Nanobody variants against the potassium transporter TrkA

The target is the potassium transporter TrkA from Actinomycetes, possibly a single domain of it: MGKGVRVQELPGIGKRYDFDLGGSSDRISLVVRRDGVRDLYVFTAKSDEPVAVIELTEEQSRKVGAVLAGTFFD

The starting nanobody, numbered sequentially along its chain: QVQLQESGGGLVQPGGSLRLSCAASGFTFSDLFLSWVRQAPGEGREWVSSITYYTGRGWYADSVKGRFTIARDNVKNTLYLLMDSLKSDDTAVYYCAKLSEETPDGDFDYWGQGTQVTVSS

In silico complex, binder last:
């Protein structure tokens, strides 16, 4: 049911989501803070260090999510 | 195997400062967060601060914000808590802790032995 996404409570901060992308060895982690800000971490297969960290406001996250889900209409 | 060892505690007067250290060993990093947690006598554990491993961004409990600074030295594999403007309410055993990757509940699976901080006039 929720396979491929791990959820972790982060005391005092919010929640971390770790995504299993199947056959890809690249990884995404998302920290959703209690105030609605998201930190997006991108990892390549060969590194435990992220190649990118992107901070998204709640509004920016809504737009990115709509495009990813195919529900954004311009 | 992960081992965590705190040091730098002591007795200090109100308004004073201390620097706590946490030496980590056996650590193969797959965890994004390291934390300081404190426990006053007869009370439960209170989250104090966390730092992301890769960005060095710190988060703080409201009770310590503006007074405490979390930092990490990746070369020495050491976590720090710089405590300024100490108050009697800060008296506690301070632990560094690693967040569990096996449970989603926000539980810590590795703890140090703790270092005592006492703020007393």
């Amino acid at each position: 049911m929720g396979k491929g996404v791990r959820v972790q409570e982060l005391p005092g901060i919010g929640k971390r989501y770790d995504f299993d992308l199947g056959g890809s060895s690249d990884r995404i982690s998302l920290v959703v803070r209690r105030d609605g800000v998201r930190d997006l971490y991108v990892f390549t297969a060969k590194s435990d260090e992220p190649v990118a960290v992107i901070e998204l406001t709640e509004e920016q996250s809504r737009k990115v999510g709509a495009v990813l889900a195919g529900t954004f209409f311009d | 195997q992960v081992q965590l060892q705190e040091s730098g505690g002591g007795l200090v007067q109100p308004g004073g400062s201390l620097r706590l250290s946490c030496a980590a060993s056996g650590f193969t990093f797959s965890d994004l967060f390291l934390s300081w947690v404190r426990q006053a006598p007869g009370e439960g554990r209170e989250w104090v601060s966390s730092i992301t491993y890769y960005t060095g961004r710190g988060w703080y409990a409201d009770s310590v914000k503006g007074r405490f600074t979390i930092a990490r030295d990746n070369v020495k594999n050491t976590l720090y808590l710089l405590m300024d403007s100490l108050k009697s309410d800060d008296t506690a055993v301070y632990y560094c802790a690693k967040l569990s990757e096996e449970t989603p509940d926000g539980d810590f699976d590795y703890w140090g032995q703790g270092t005592q901080v006492t703020v007393s006039s």

All structures and binding effects here are model predictions, and experiments might show something different.

What is D105Y, in the binder's CDR3, likely to do to binding? Likely nothing. A small acidic side chain becomes a large aromatic one, but the binder cannot be placed reliably on the target with either. The starting design remains the reference, the best design so far and the one on which each round builds.

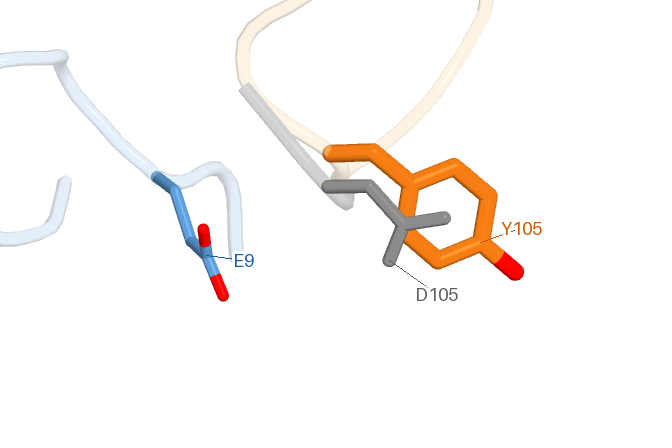
D105Y beside target Glu9, with the old side chain gray, the new one orange and the target's residues blue. In every panel, a dashed line is a polar contact in that particular model; a bond that most other predictions lack is treated as absent in the text.

Is the nanobody a worse binder after F29Y+G106A than the reference is? No, it is predicted to bind about the same. Adding a hydroxyl in CDR1 and a methyl in CDR3 leaves its position just as uncertain, so there are no contacts to interpret. Neither mutation is kept.

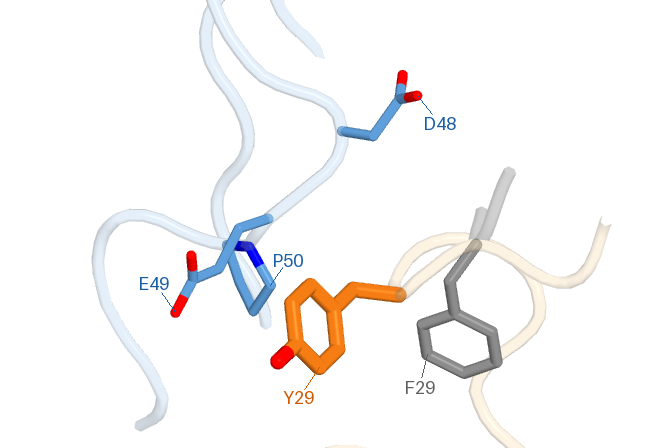
F29Y near target Asp48, Glu49 and Pro50, with the old binder laid onto the new pose.

Does F29S+W59Y make the binder–target association less stable? No, the modelled association becomes far more stable, and a well-defined complex appears. In CDR1, the binder's Ser29 hydrogen-bonds to target Arg27 through both backbone and side chain, and rests against target Phe43 and Asp48. In CDR2, Tyr59 lies against target Ile13 and hydrogen-bonds to target Arg33. Both mutations shed bulk and add a hydroxyl, which may suit these partly charged surfaces, though their shares of the gain cannot be separated. This variant becomes the reference.

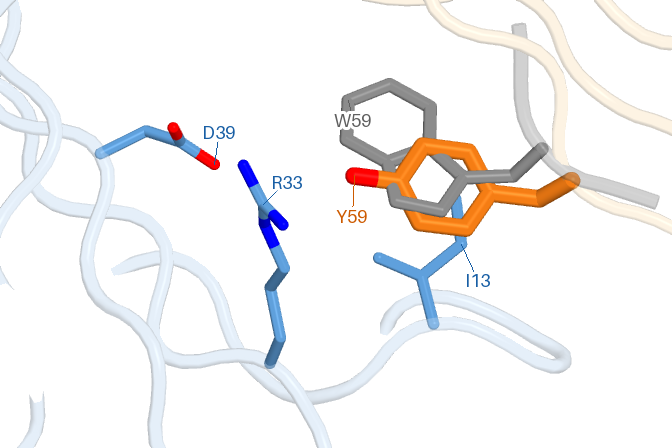
W59Y with target Ile13, Arg33 and Asp39.

How would P104A+G106Q, both in CDR3, change the interaction with the target? It would be expected to weaken it greatly. The binder's Pro104 forms a backbone-to-backbone hydrogen bond with Glu9, on a target strand, whereas Ala104 only grazes target Val7. Binder Gln106 makes fuller contact with that glutamate than glycine does, without making up the difference. Proline's rigidity may hold the loop in register with the strand. The reference stands.

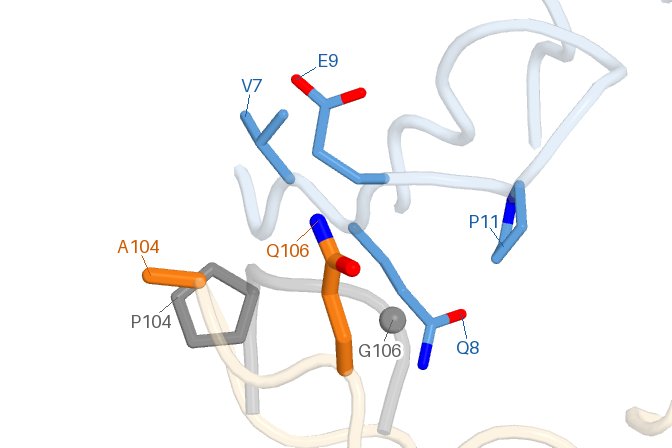
P104A+G106Q with target Val7, Gln8, Glu9 and Pro11.

What is L99P+D105T, in the same loop, likely to do to binding? Likely diminish it. The binder's Leu99 sits against target Pro11, while a proline in its place merely brushes target Gln8. Binder position 105 stays at the fringe of target Glu9 either way. The lost nonpolar contact is a plausible cause, and the pair is dropped.

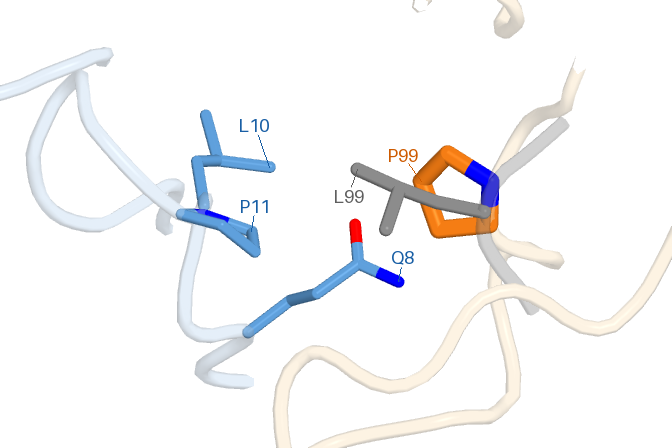
L99P with target Gln8, Leu10 and Pro11.

Does the nanobody bind worse than the reference after Y59I+L99G? Yes, it is predicted to bind far worse. Binder Ile59 touches target Arg33 but lacks tyrosine's hydrogen bond to it and its contact with target Ile13. Binder Gly99 has no side chain to offer target Pro11, and binder Arg57 leaves target Arg33. New contacts, including a salt bridge from binder Glu101 to target Arg6, apparently cannot offset trimming two interface side chains. Neither mutation is carried forward.

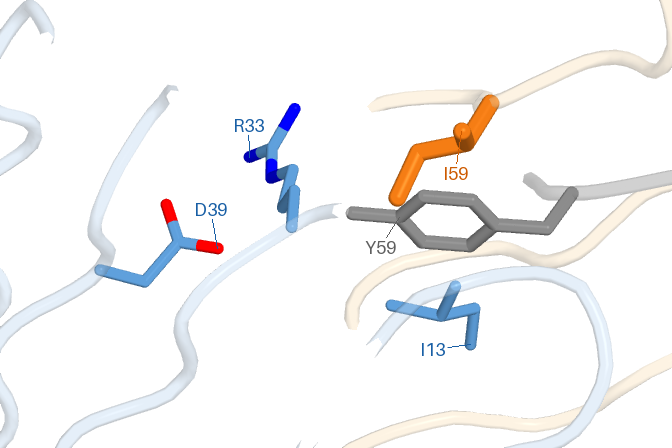
Y59I with target Ile13, Arg33 and Asp39.

Does L32F+D105Y make the association less stable? Yes, the computed stability falls. In CDR1, the binder's Leu32 nestles against target Arg16 and Tyr41, but Phe32 finds no lasting contact. Hydrogen bonds from binder Ser29 to target Arg27 and from binder Ser30 to target Arg16 also disappear. Binder Tyr105 stays peripheral, so suspicion falls on the ring at position 32, which may fit less well than leucine. The reference is unchanged.

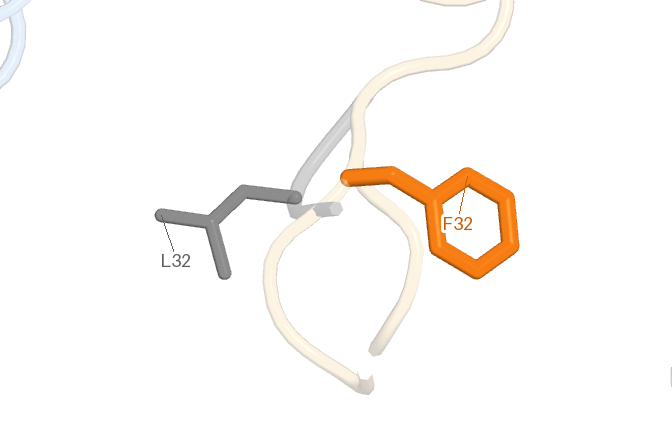
L32F, with the old binder laid onto the new pose and no target residue near enough to draw.

How would L32W+Y59W change the interaction? It would weaken it sharply, according to the prediction. Binder Trp32 keeps leucine's partners and also reaches the target's Ser29 and Val31, but binder Phe33 loses that valine, and the binder's own Ser29 loses its bond to target Arg27. Binder Trp59 covers target Ile13 and Arg33 without tyrosine's hydrogen bond. Touching more residues need not mean fitting better, and the pair is set aside.

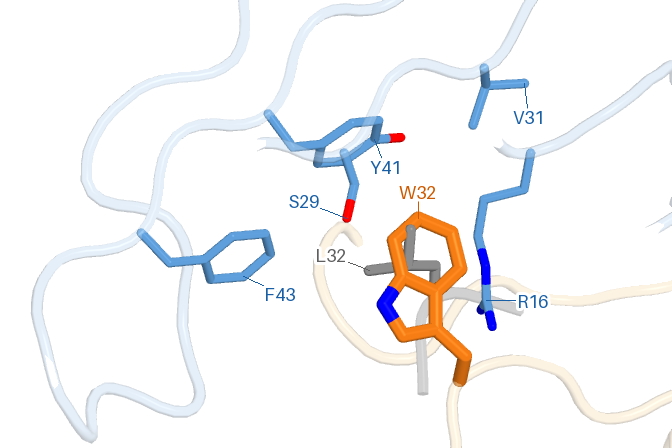
L32W among target Arg16, Ser29, Val31, Tyr41 and Phe43.

What is S29H+L32Y likely to do to binding? Likely reduce it. Neither ring holds on to the target, so the hydrogen bonds of binder Ser29 and the packing of binder Leu32 both vanish. The nanobody shifts, gaining a salt bridge from its Arg57 to target Asp39 while its Phe33 and Tyr54 leave target Val31 and Pro50. CDR1 may be unable to seat these larger residues, and the reference stays.

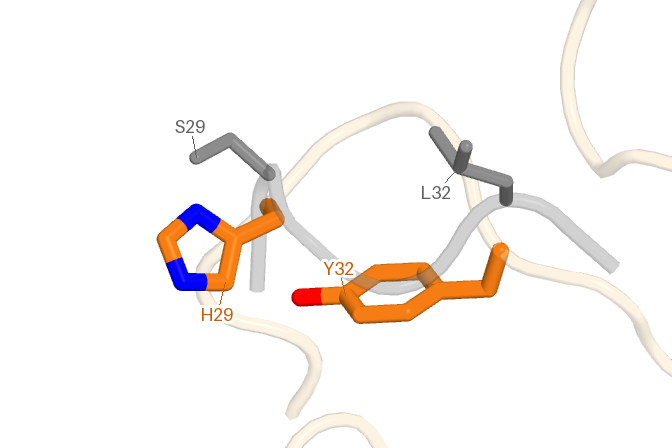
S29H+L32Y, with the old binder laid onto the new pose and no target residue within drawing range.

Is the nanobody a worse binder after L32N alone? Yes, it is predicted to bind worse. The short, polar asparagine gives up leucine's contacts with target Arg16 and Tyr41, and the neighbouring binder Ser29 and Ser30 lose hydrogen bonds too. This single mutation shows that position 32 matters in itself, perhaps by anchoring the rest of CDR1. The reference keeps its leucine.

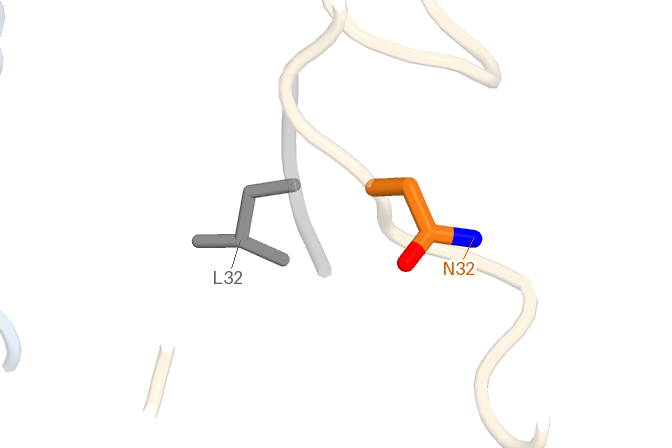
L32N, with the old binder laid onto the new pose and no target residue close enough to show.

Does S100L+E101Y, in CDR3, make the association less stable? Yes, the modelled association becomes much less stable. In the reference, binder Ser100 makes a backbone hydrogen bond to target Gln8, and binder Glu101 skims target Arg6 and Gln8. The variant has no dependable placement, so contacts cannot tell us what fails, and it is discarded.

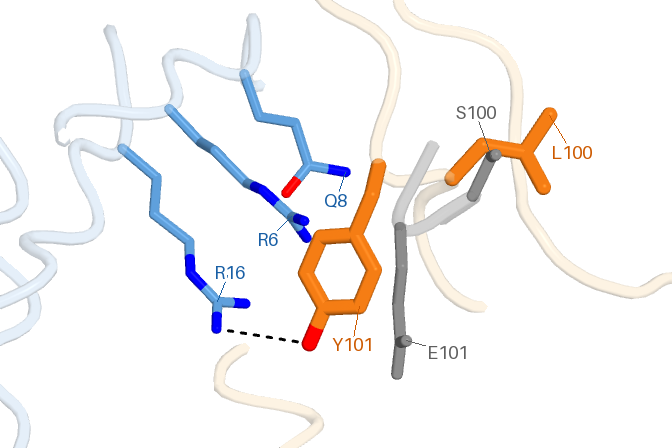
S100L+E101Y with target Arg6, Gln8 and Arg16.

How would S30W+P104Y change the interaction? It would be expected to weaken it severely. Large aromatics replace two residues that make backbone hydrogen bonds, binder Ser30 to target Arg16 and binder Pro104 to target Glu9, and no clear binding arrangement remains. Either loop could be responsible, so neither mutation takes the blame alone. Both are left behind.

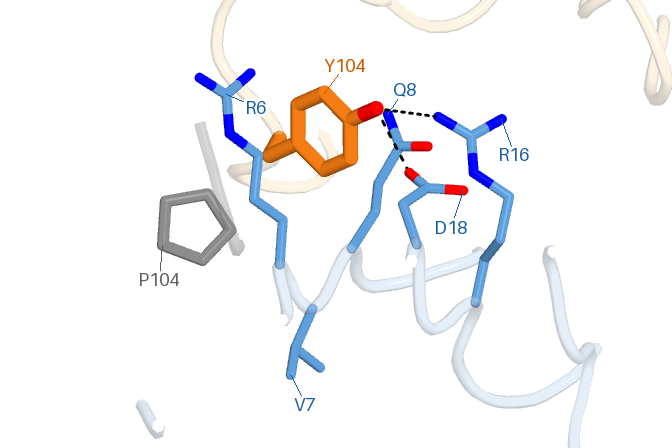
P104Y with target Arg6, Val7, Gln8, Arg16 and Asp18.

What is S100H+E101W likely to do to binding? Likely diminish it greatly. The reference's backbone bond from Ser100 to target Gln8 gives way to a complex too uncertain to read. Two different bulky pairs have now fared alike here, suggesting that this stretch of CDR3 has little room beside the target strand. The reference holds.

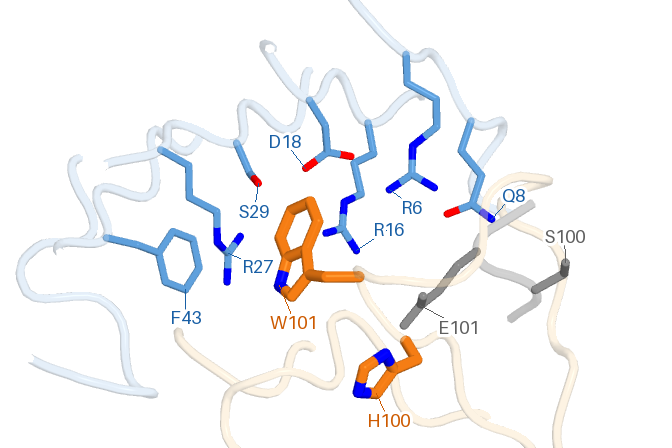
S100H+E101W laid onto the earlier design's pose, with target residues including Arg6, Gln8 and Arg16.

Is the nanobody a worse binder after T103S than the reference is? No, it is predicted to bind better. In CDR3, Thr103 hardly reaches target Gln8, whereas Ser103 makes a backbone hydrogen bond to it. Serine lacks threonine's branching methyl group, which may let the loop settle closer to the strand. T103S joins the reference.

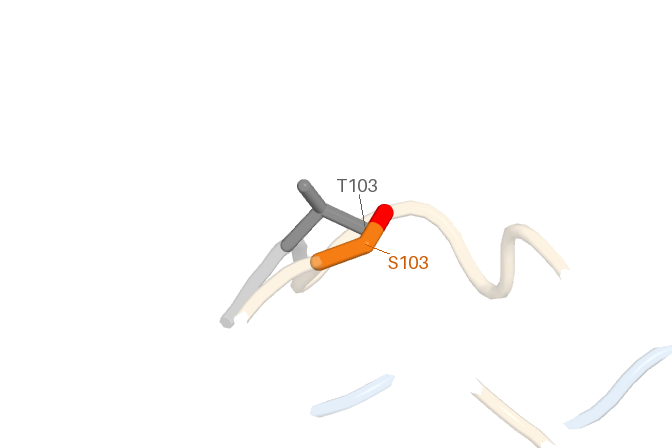
T103S, with no target residue near enough to draw.

Does L32Q+S100G make the association less stable? Yes, its computed stability drops steeply. Binder Gln32 makes no steady replacement for leucine's contacts with target Arg16 and Tyr41, and the rest of CDR1 loses contacts with target Phe43, Arg16 and Val31. Binder Gly100 preserves the backbone bond to target Gln8, though glycine might loosen the loop. The pair is not kept.

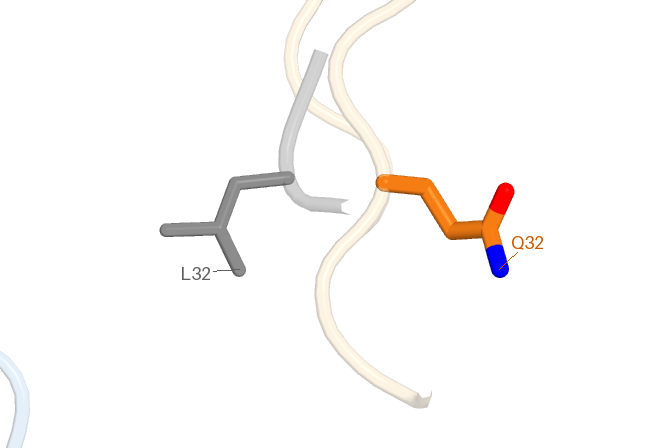
L32Q, with the old binder laid onto the new pose and no target residue within drawing range.

How would L32Q+T52D change the interaction? It would strengthen it, the prediction says. This time binder Gln32 hydrogen-bonds to target Arg16 and Tyr41. In CDR2, Asp52 presses against that same tyrosine and hydrogen-bonds to it, where Thr52 makes only glancing contact. CDR1 loses the same neighbouring contacts as in the previous round, but binder Tyr54 gains target Tyr41 and Phe43, and binder Leu99 gains target Gln8. Glutamine's value thus seems to depend on its company, perhaps on a shared polar network around target Tyr41. Neither mutation is tested alone, and both enter the reference.

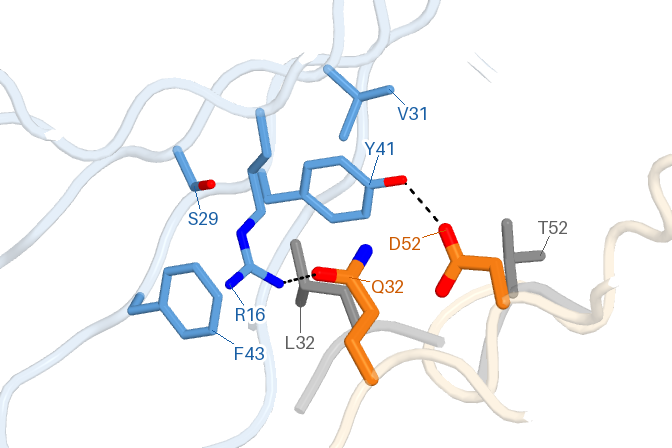
L32Q+T52D among target Arg16, Ser29, Val31, Tyr41 and Phe43.

What is Y59I by itself likely to do to binding? Likely diminish it. In the current reference, binder Tyr59 simply leans on target Ile13. Ile59 does so too, and binder Ser50 joins in, so the contacts do not explain the loss. Tyrosine stays.

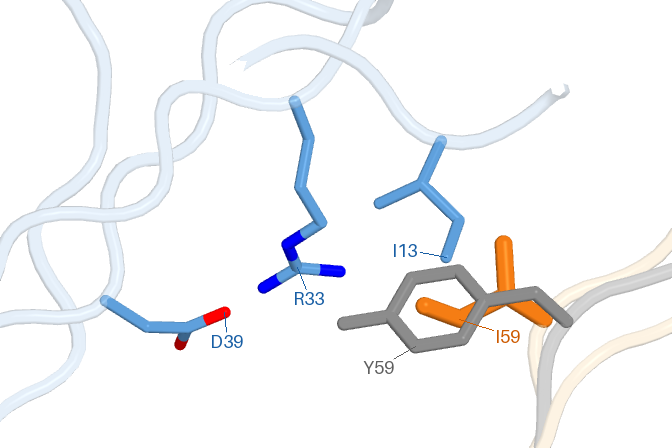
Y59I beside target Ile13, Arg33 and Asp39.

The best design overall carries F29S+L32Q+T52D+W59Y+T103S and is predicted to bind far better than the start, through a confidently modelled interface: QVQLQESGGGLVQPGGSLRLSCAASGFTSSDQFLSWVRQAPGEGREWVSSIDYYTGRGYYADSVKGRFTIARDNVKNTLYLLMDSLKSDDTAVYYCAKLSEESPDGDFDYWGQGTQVTVSS

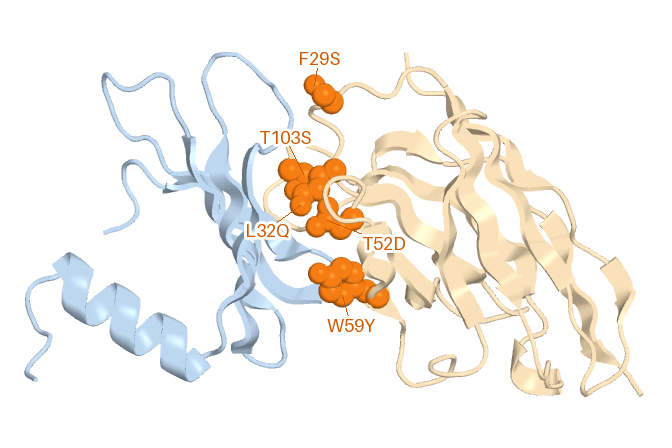
The final complex, with the target pale blue, the binder pale orange and the side chains that differ from the start as orange spheres.

What, then, does this target want from a binder? Along its strand at Gln8 and Glu9, the predictions favor backbone hydrogen bonds from compact CDR3 residues: Ser100, Ser103 and Pro104. Over the target's nonpolar stretch from Leu10 to Ile13, they favor hydrophobic and aromatic side chains, supplied by binder Phe33, Trp47, Tyr59, Leu99 and Phe108. Around target Tyr41, they favor binder Gln32 and Asp52 together as hydrogen-bonding partners, with binder Tyr54 packed alongside. The best design also bonds its small Ser29 to target Asp48, and forms salt bridges from its Arg57 to target Glu55 and from its Glu101 to target Arg16.

The predictions disfavor asparagine at binder position 32 and isoleucine at 59. On the less direct evidence of paired mutations, they also argue against aromatics at 32, bulky pairs at 100 and 101, and giving up the binder's Leu99 or Pro104.